# Designing a minibinder for a Helicobacter methyltransferase

The target is an FkbM family methyltransferase from Helicobacter, or possibly one domain of it.

Target sequence: MKFFAQFIYQQILNANSKIFVYFLLKLRKILLKFINPIITLNYRGFKLDMPLSHTIFYYQKLYPNYDMQLHKIASYIKHKLNYFNMIDVGANIGDTAVFTNVEGEYLLIEGEASYNNLIAKNISYQYPNSQIFLASNGGGWI

Starting binder: MLVLAAVKTKSGTFYLLLVPKSKGKPNLKDKSDYRAVFVIVRHPHHHYDDDDNEKQEKFLKMVEKLDD

Structure prediction before any mutation:
Amino acid sequence: MKFFAQFIYQQILNANSKIFVYFLLKLRKILLKFINPIITLNYRGFKLDMPLSHTIFYYQKLYPNYDMQLHKIASYIKHKLNYFNMIDVGANIGDTAVFTNVEGEYLLIEGEASYNNLIAKNISYQYPNSQIFLASNGGGWI
Amino acid sequence: MLVLAAVKTKSGTFYLLLVPKSKGKPNLKDKSDYRAVFVIVRHPHHHYDDDDNEKQEKFLKMVEKLDD
Repeated sequence: MKFFAQFIYQQILNANSKIFVYFLLKLRKILLKFINPIITLNYRGFKLDMPLSHTIFYYQKLYPNYDMQLHKIASYIKHKLNYFNMIDVGANIGDTAVFTNVEGEYLLIEGEASYNNLIAKNISYQYPNSQIFLASNGGGWI
Repeated sequence: MLVLAAVKTKSGTFYLLLVPKSKGKPNLKDKSDYRAVFVIVRHPHHHYDDDDNEKQEKFLKMVEKLDD
């Protein structure tokens, strides 16, 4: 069931036909009535874990250049300073830090404690050799 | 702490900050006394849209103008 859910979501991300995507979204809704597994996806070349219920496909379809602009900002900063430090408040599944795609030091703050393991996993996919600092405390980090 | 650039978008706010490295009185002319930090603060339940893309480009241009 997990691998079927993963396949459906991956097709939603890859497909160009609005009719086909609409059909796949209906299948996703049907699956969600029975199960909500953690799936592993290729999102624009980035490896991301997320629950089947996650809606990142909506933002991908509406704003196709979002991650490219993040990378441009981060790359420029890194180039000028020879280091990169970032704080992402409201990090969700860690996707913003992943899309930044620049080696550096990251502090990710997310109030939803159930996302801690997802953030850690997604950061490790993208930055296996970098030191990343995570802060989460079920509604607030201090 | 100094704010070098800030742009507000529908999904949140982008900042480039200079944060002093030490508790002492930093010399504003000495860049080695500071670390630059890129900060994004997201609004709850809102993600990026077309406005965010335009504001990100504006933010990049502001950061590029700080290239001194």

All structures and binding effects here come from computed models of the complex, not from measurements.

## The binder's third strand

What happens with L16F in the binder's second strand and V41A in its third? Predicted binding is reduced. Leu16 only grazed the target's Ile77, while Val41 rested against its Val89. Neither replacement keeps a steady contact, and the binder settles in a different position.

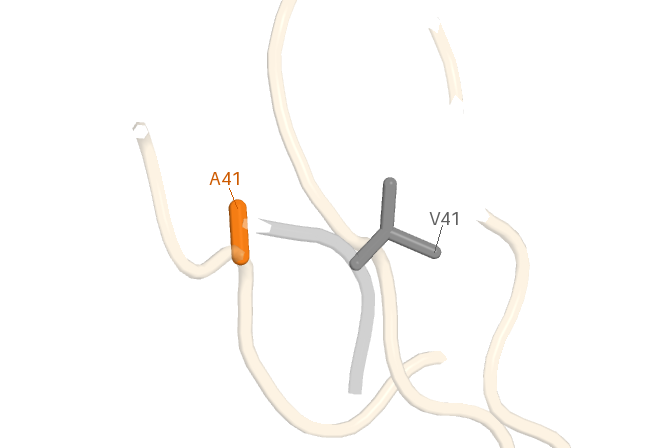
V41A, with the old binder laid onto the new pose, shows the old side chain in gray and the new in orange, with no target residue (blue in these close-ups) near enough to draw. Here and below, any dashes link polar atoms that lie close in one sampled model; only those that persist from model to model count as bonds in the text.

How about A36F in the third strand, with D50N and E64R in the helix? This is expected to be a much weaker binder. Ala36 made a backbone hydrogen bond to the target's Tyr83, while Asp50 and Glu64 touched its Tyr63 and Tyr76. The variant cannot be placed reliably, so the cause stays open.

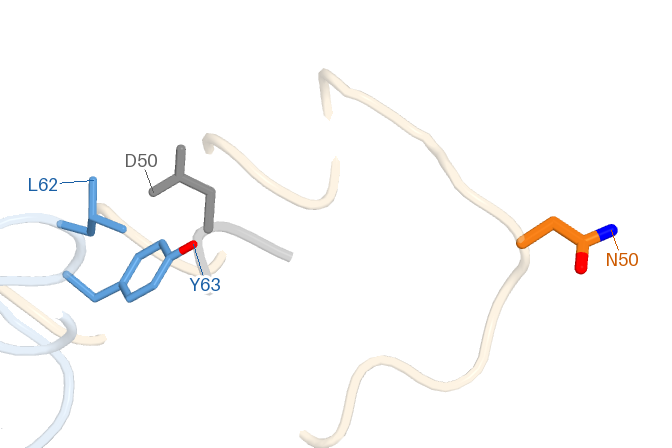
D50N is laid onto the parent's pose beside the target's Leu62 and Tyr63.

What do F38V in the strand and E57D in the helix do? Predicted binding is greatly reduced. Phe38 nestled among the target's Ile73, Ile77, Phe84 and Met86, and Glu57 hydrogen-bonded to its Gln69. Both replacements are shorter and may fall short of these partners, though the model finds no dependable arrangement.

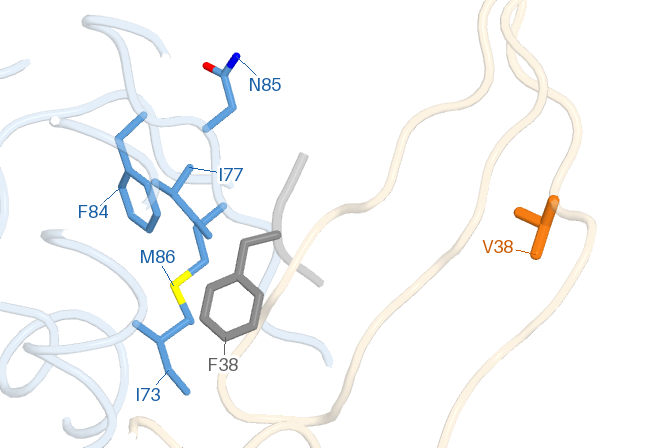
F38V is laid onto the parent's pose among the target's Ile73, Ile77, Phe84 and Met86.

## The helix and its neighbouring strand

What follows from D49E in the loop and L60Q in the helix? Predicted binding is essentially unchanged. Glu49 only brushes the target's Tyr63, which Asp49 lay against. Gln60 keeps leucine's contacts with the target's Lys72 and Ile73 and adds a hydrogen bond to Gln69, suggesting room for a polar group here.

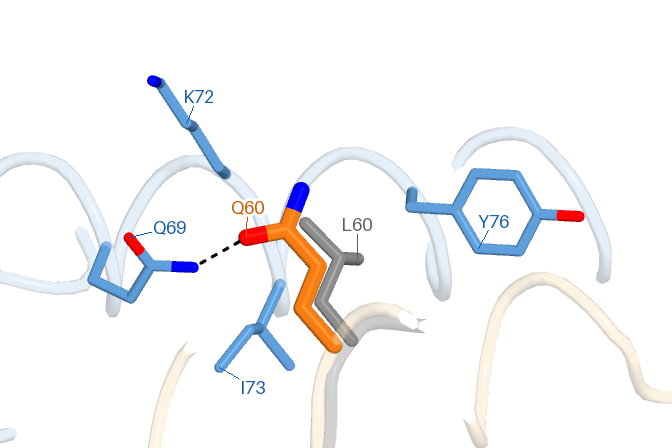
L60Q is shown with the target's Gln69, Lys72, Ile73 and Tyr76.

How do F38L, the loop change H43N and the helix change E64K fare? Predicted binding is improved, and this becomes the parent. Leu38 loses the target's Ile77 but keeps Ile73, Phe84, Met86 and the backbone bonds to Asn85 and Ile87, so an aromatic ring seems unnecessary. Lys64 touches the target's Tyr76 as glutamate did, and position 43 has no steady partner either way. The contacts don't explain the gain.

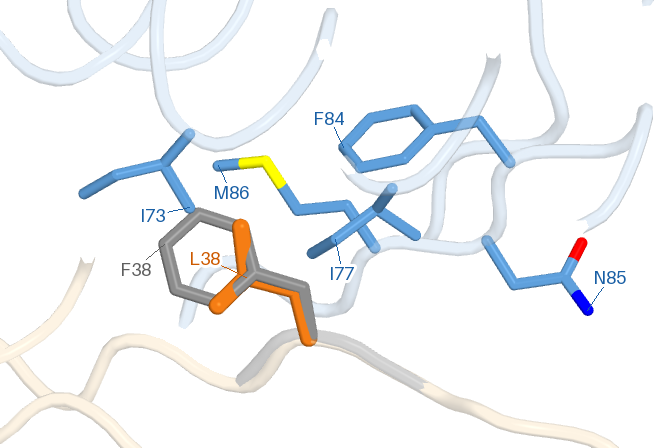
F38L is shown among the target's Ile73, Ile77, Phe84 and Met86.

What about A36S in the strand, with F59W and L60P in the helix? The variant is expected to be a far weaker binder, and its placement is uncertain. Phe59 and Leu60 both covered the target's Ile73. Proline lacks the backbone hydrogen a helix needs, making it a plausible culprit, but it is not tested alone.

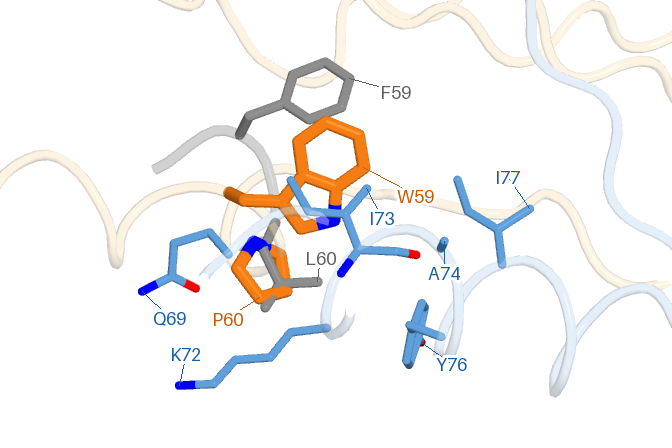
L60P and F59W are laid onto the parent's pose near the target's Lys72, Ile73 and Tyr76.

And if A36S is paired with the nearby Y34W? Predicted binding is sharply reduced. Trp34 skims the target's Tyr83 as tyrosine did, and Ser36 keeps the backbone bond to it. The binder's Arg35 loses its hydrogen bond to the target's Asn85, but other contacts appear, leaving the size of the drop unexplained.

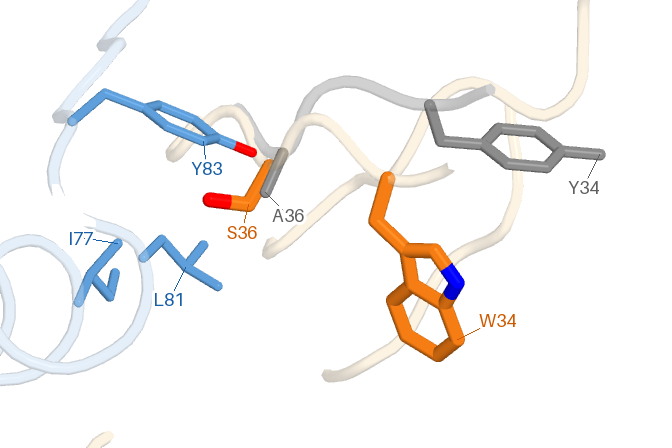
A36S and Y34W are shown with the target's Ile77, Leu81 and Tyr83.

## The ends of the strand and the helix face

What comes of R42Q at the strand's end and D67W near the helix tip? This is expected to be a stronger binder, and both changes carry forward. Gln42 gives up arginine's salt bridge to the target's Asp67 and hydrogen-bonds to its Asp88, while keeping Thr96. The binder's Trp67 trades polar bonds to the target's Tyr76 and Lys80 for contact with Tyr76, Lys80 and Leu81, plausibly covering more nonpolar surface.

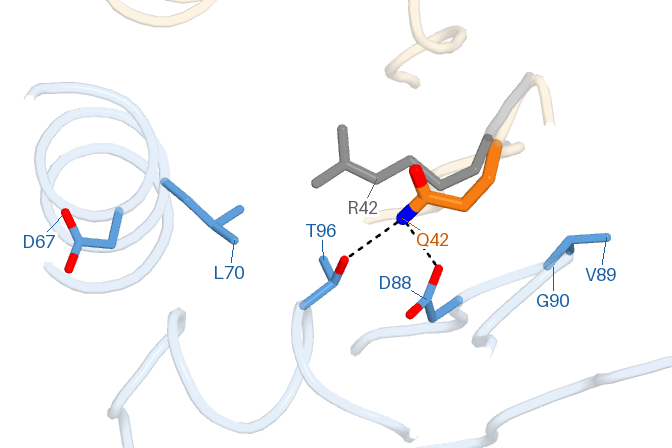
R42Q is shown with the target's Asp67, Asp88, Val89, Gly90 and Thr96.

What happens with R35K and A36V early in the strand? Predicted binding is greatly reduced. Arg35 touched the target's Tyr83 and hydrogen-bonded to Asn85, while Ala36 bonded to Tyr83. Both positions disengage as the binder repositions. Lysine keeps the charge but may not reproduce arginine's hydrogen bonding.

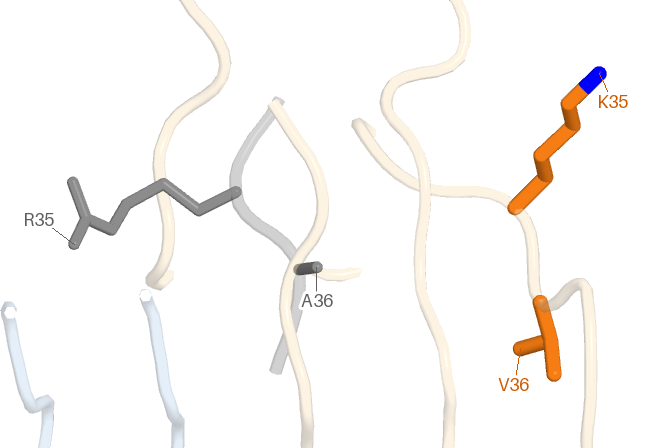
R35K and A36V are shown with the old binder laid onto the new pose and no target residue in range.

How does the helix respond to E57A and L60E? Predicted binding stays about the same. Position 57 barely reaches the target's Gln69 before or after. Glu60 retains the target's Ile73 but lets go of Lys72 and Tyr76, while the binder's Val63 picks up Ile77, perhaps compensating.

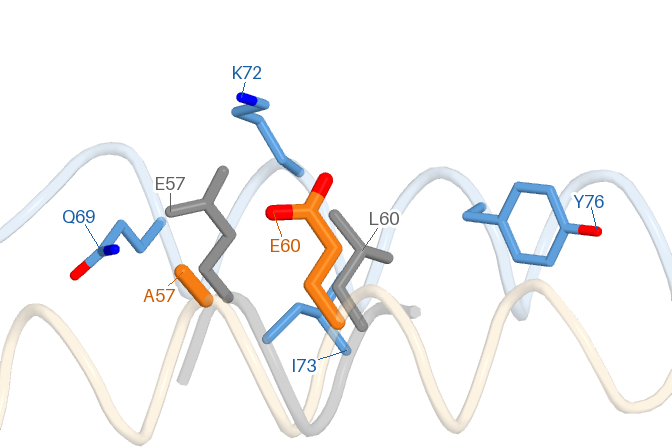
L60E and E57A are shown with the target's Gln69, Lys72, Ile73 and Tyr76.

What about L38V in the strand and Q56K in the helix? This is expected to be a weaker binder. Val38 keeps leucine's contacts with the target's Phe84 and Met86, and Lys56 adds a salt bridge to its Asp67. However, the binder's Val37 loses the target's Met86, and Trp67 loses Tyr76. Both variants with Val38 have lost ground, so it may fill this site too loosely.

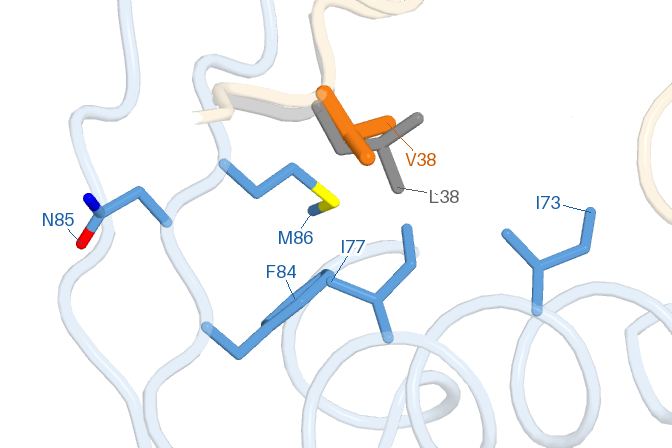
L38V is shown among the target's Ile73, Ile77, Phe84 and Met86.

Where do A36I and W67L lead? Predicted binding is improved, giving a new parent. Ile36 keeps the backbone bond to the target's Tyr83 and reaches Leu81, which alanine did not. Leu67 exchanges the target's Tyr76 for Ile77 while holding Lys80 and Leu81. Strand and helix now both meet Leu81, and may enclose it better together.

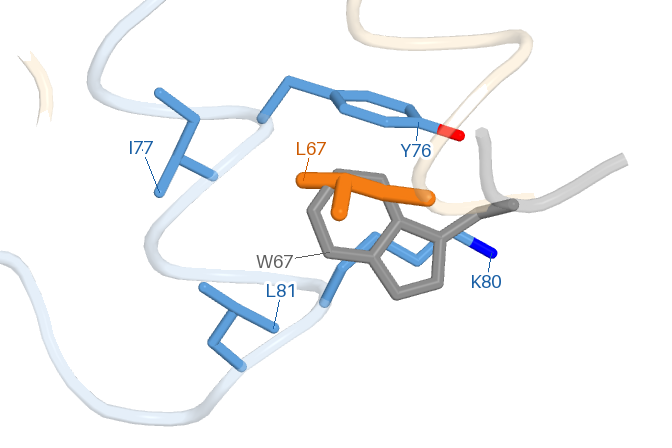
W67L is shown with the target's Tyr76, Ile77, Lys80 and Leu81.

## The loop, strand and helix together

What do I36V, the loop change H47F and E57D bring? A much weaker binder is expected. Phe47 spreads over the target's Tyr59, Leu62 and Tyr63 but loses histidine's hydrogen bond to Tyr59. Asp57 hydrogen-bonds to the target's Gln69. Meanwhile the binder shifts, Val36 loses the target's Leu81 and Tyr83, and Val37 loses Asn85 and Ile87. The loosened strand probably outweighs the new contacts.

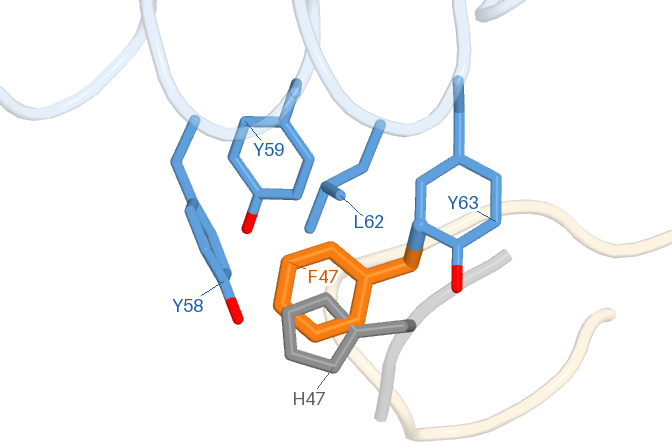
H47F is shown near the target's Tyr59, Leu62 and Tyr63, with the old binder laid onto the new pose.

How about I40M in the strand and H47L in the loop? Predicted binding is reduced. Ile40 lay against the target's Met86, with backbone bonds to Ile87 and Val89, and His47 bonded to its Tyr59. Neither replacement holds a partner. Methionine favors strands less than isoleucine does, and leucine's side chain cannot hydrogen-bond, so either could contribute.

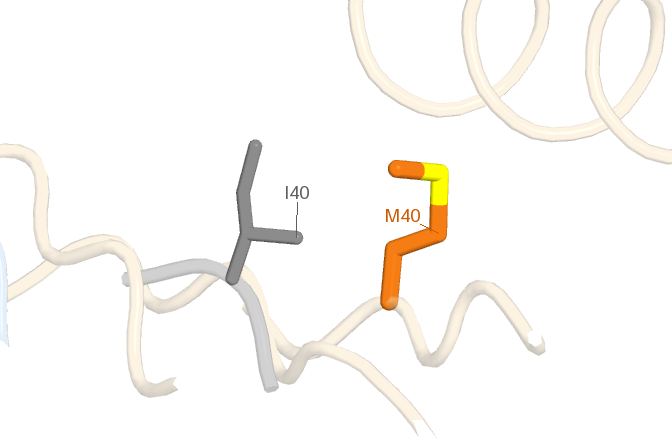
I40M is shown with the old binder laid onto the new pose and no target residue close enough to draw.

What is the effect of L60F and V63I on the helix face? Predicted binding is effectively unchanged. Both larger side chains keep their contacts and add the target's Tyr76, while the binder's Asp50 loses the target's Tyr63. The extra bulk seems to fit without a net benefit.

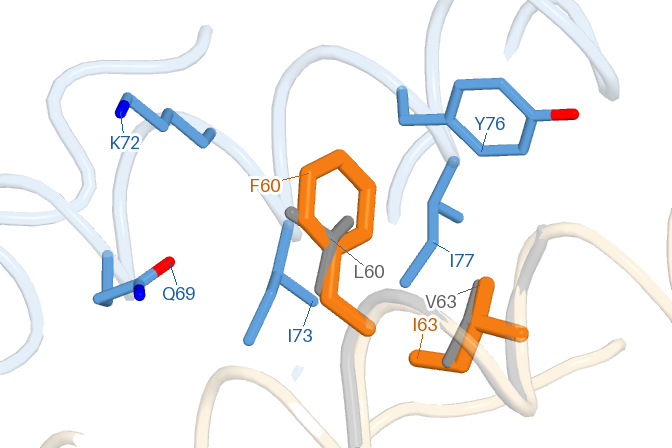
L60F and V63I are shown with the target's Lys72, Ile73, Tyr76 and Ile77.

What happens when the strand takes V37L, I40Y and V41L? Predicted binding is steeply reduced. The original residues lined the target's Asn85, Met86, Ile87 and Val89, but the replacements all lose contact and the binder docks differently. Valine and isoleucine branch next to the backbone, which suits strands, and larger side chains without that branch may spoil the pairing.

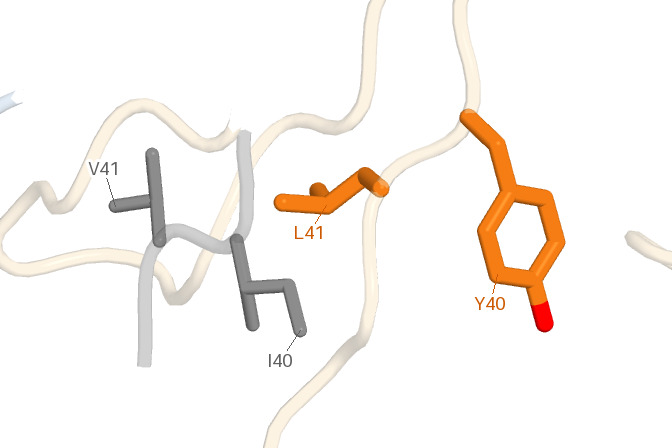
I40Y and V41L are shown with the old binder laid onto the new pose and no target residue nearby.

How do R35D in the strand and Q56T and L60I in the helix fare? This is expected to be a far weaker binder. Thr56 and Ile60 keep their predecessors' partners, though the binder sits differently. Asp35 loses arginine's hydrogen bond to the target's Asn85 and its salt bridge to Glu105. Reversing the charge near that glutamate is a likely cost.

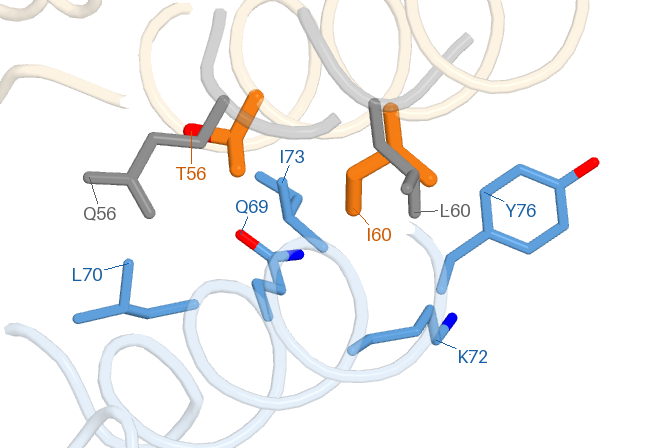
L60I and Q56T are shown with the target's Gln69, Lys72, Ile73 and Tyr76.

What about Q42R in the strand with Q56K in the helix? Predicted binding is about unchanged, so the parent stays. Arg42 loses glutamine's bond to the target's Asp88 but keeps Thr96, and Lys56 touches Gln69 as before. This hints that D67W and L38V mattered more than their companion changes in earlier steps.

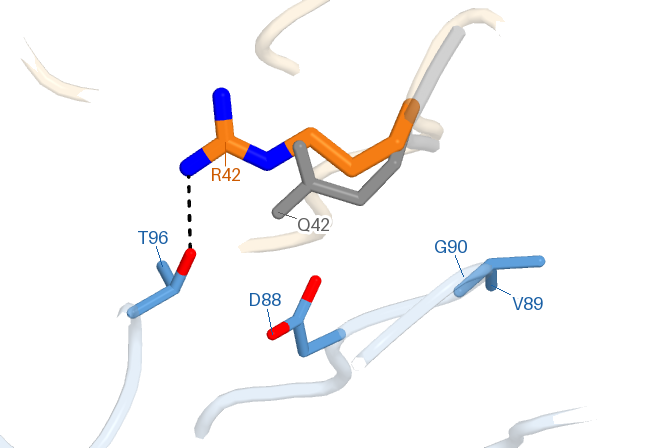
Q42R is shown with the target's Asp88, Val89, Gly90 and Thr96.

## What this target wants

The best design carries A36I, F38L, R42Q, H43N, E64K and D67L. Its interface is modelled with confidence, and it is expected to be a much stronger binder than the start.

Final binder: MLVLAAVKTKSGTFYLLLVPKSKGKPNLKDKSDYRIVLVIVQNPHHHYDDDDNEKQEKFLKMVKKLLD

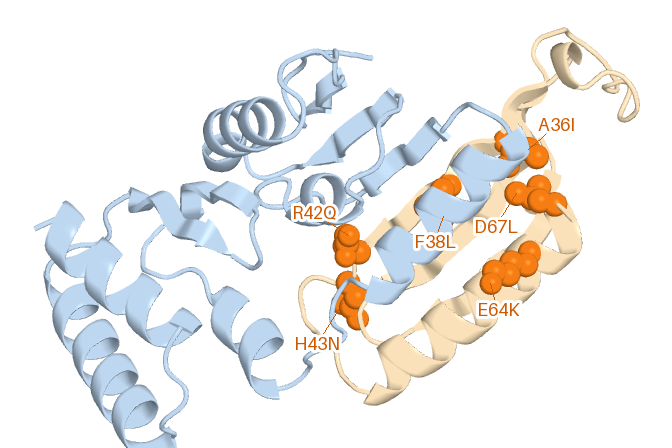
The final complex shows the target in pale blue and the binder in pale orange, with changed side chains as orange spheres.

The predictions favor a binder strand, residues 35 to 42, paired backbone to backbone with the target's Tyr83 to Val89. They favor Arg35 facing the target's Asn85 and Glu105, Ile36 against Leu81, and Leu38 against Phe84 and Met86. Valine or isoleucine suits binder positions 37 and 39 to 41, while glutamine or arginine can serve at 42.

In the binder's helix, Phe59, Val63 and Leu67 give nonpolar cover to the target's Ile73, Ile77 and Leu81, and position 60 accepts leucine, glutamine, glutamate or phenylalanine. In its loop, His47 hydrogen-bonds to the target's Tyr59, and Tyr48 lies against Tyr59, Tyr63 and Tyr66.

The predictions disfavor replacing the binder's Arg35, Ile40, Val41 or His47, as well as serine, valine or phenylalanine at 36, valine at 38, aspartate at 57 and proline in the helix. Each of these came with other changes, so they are cautions rather than isolated effects.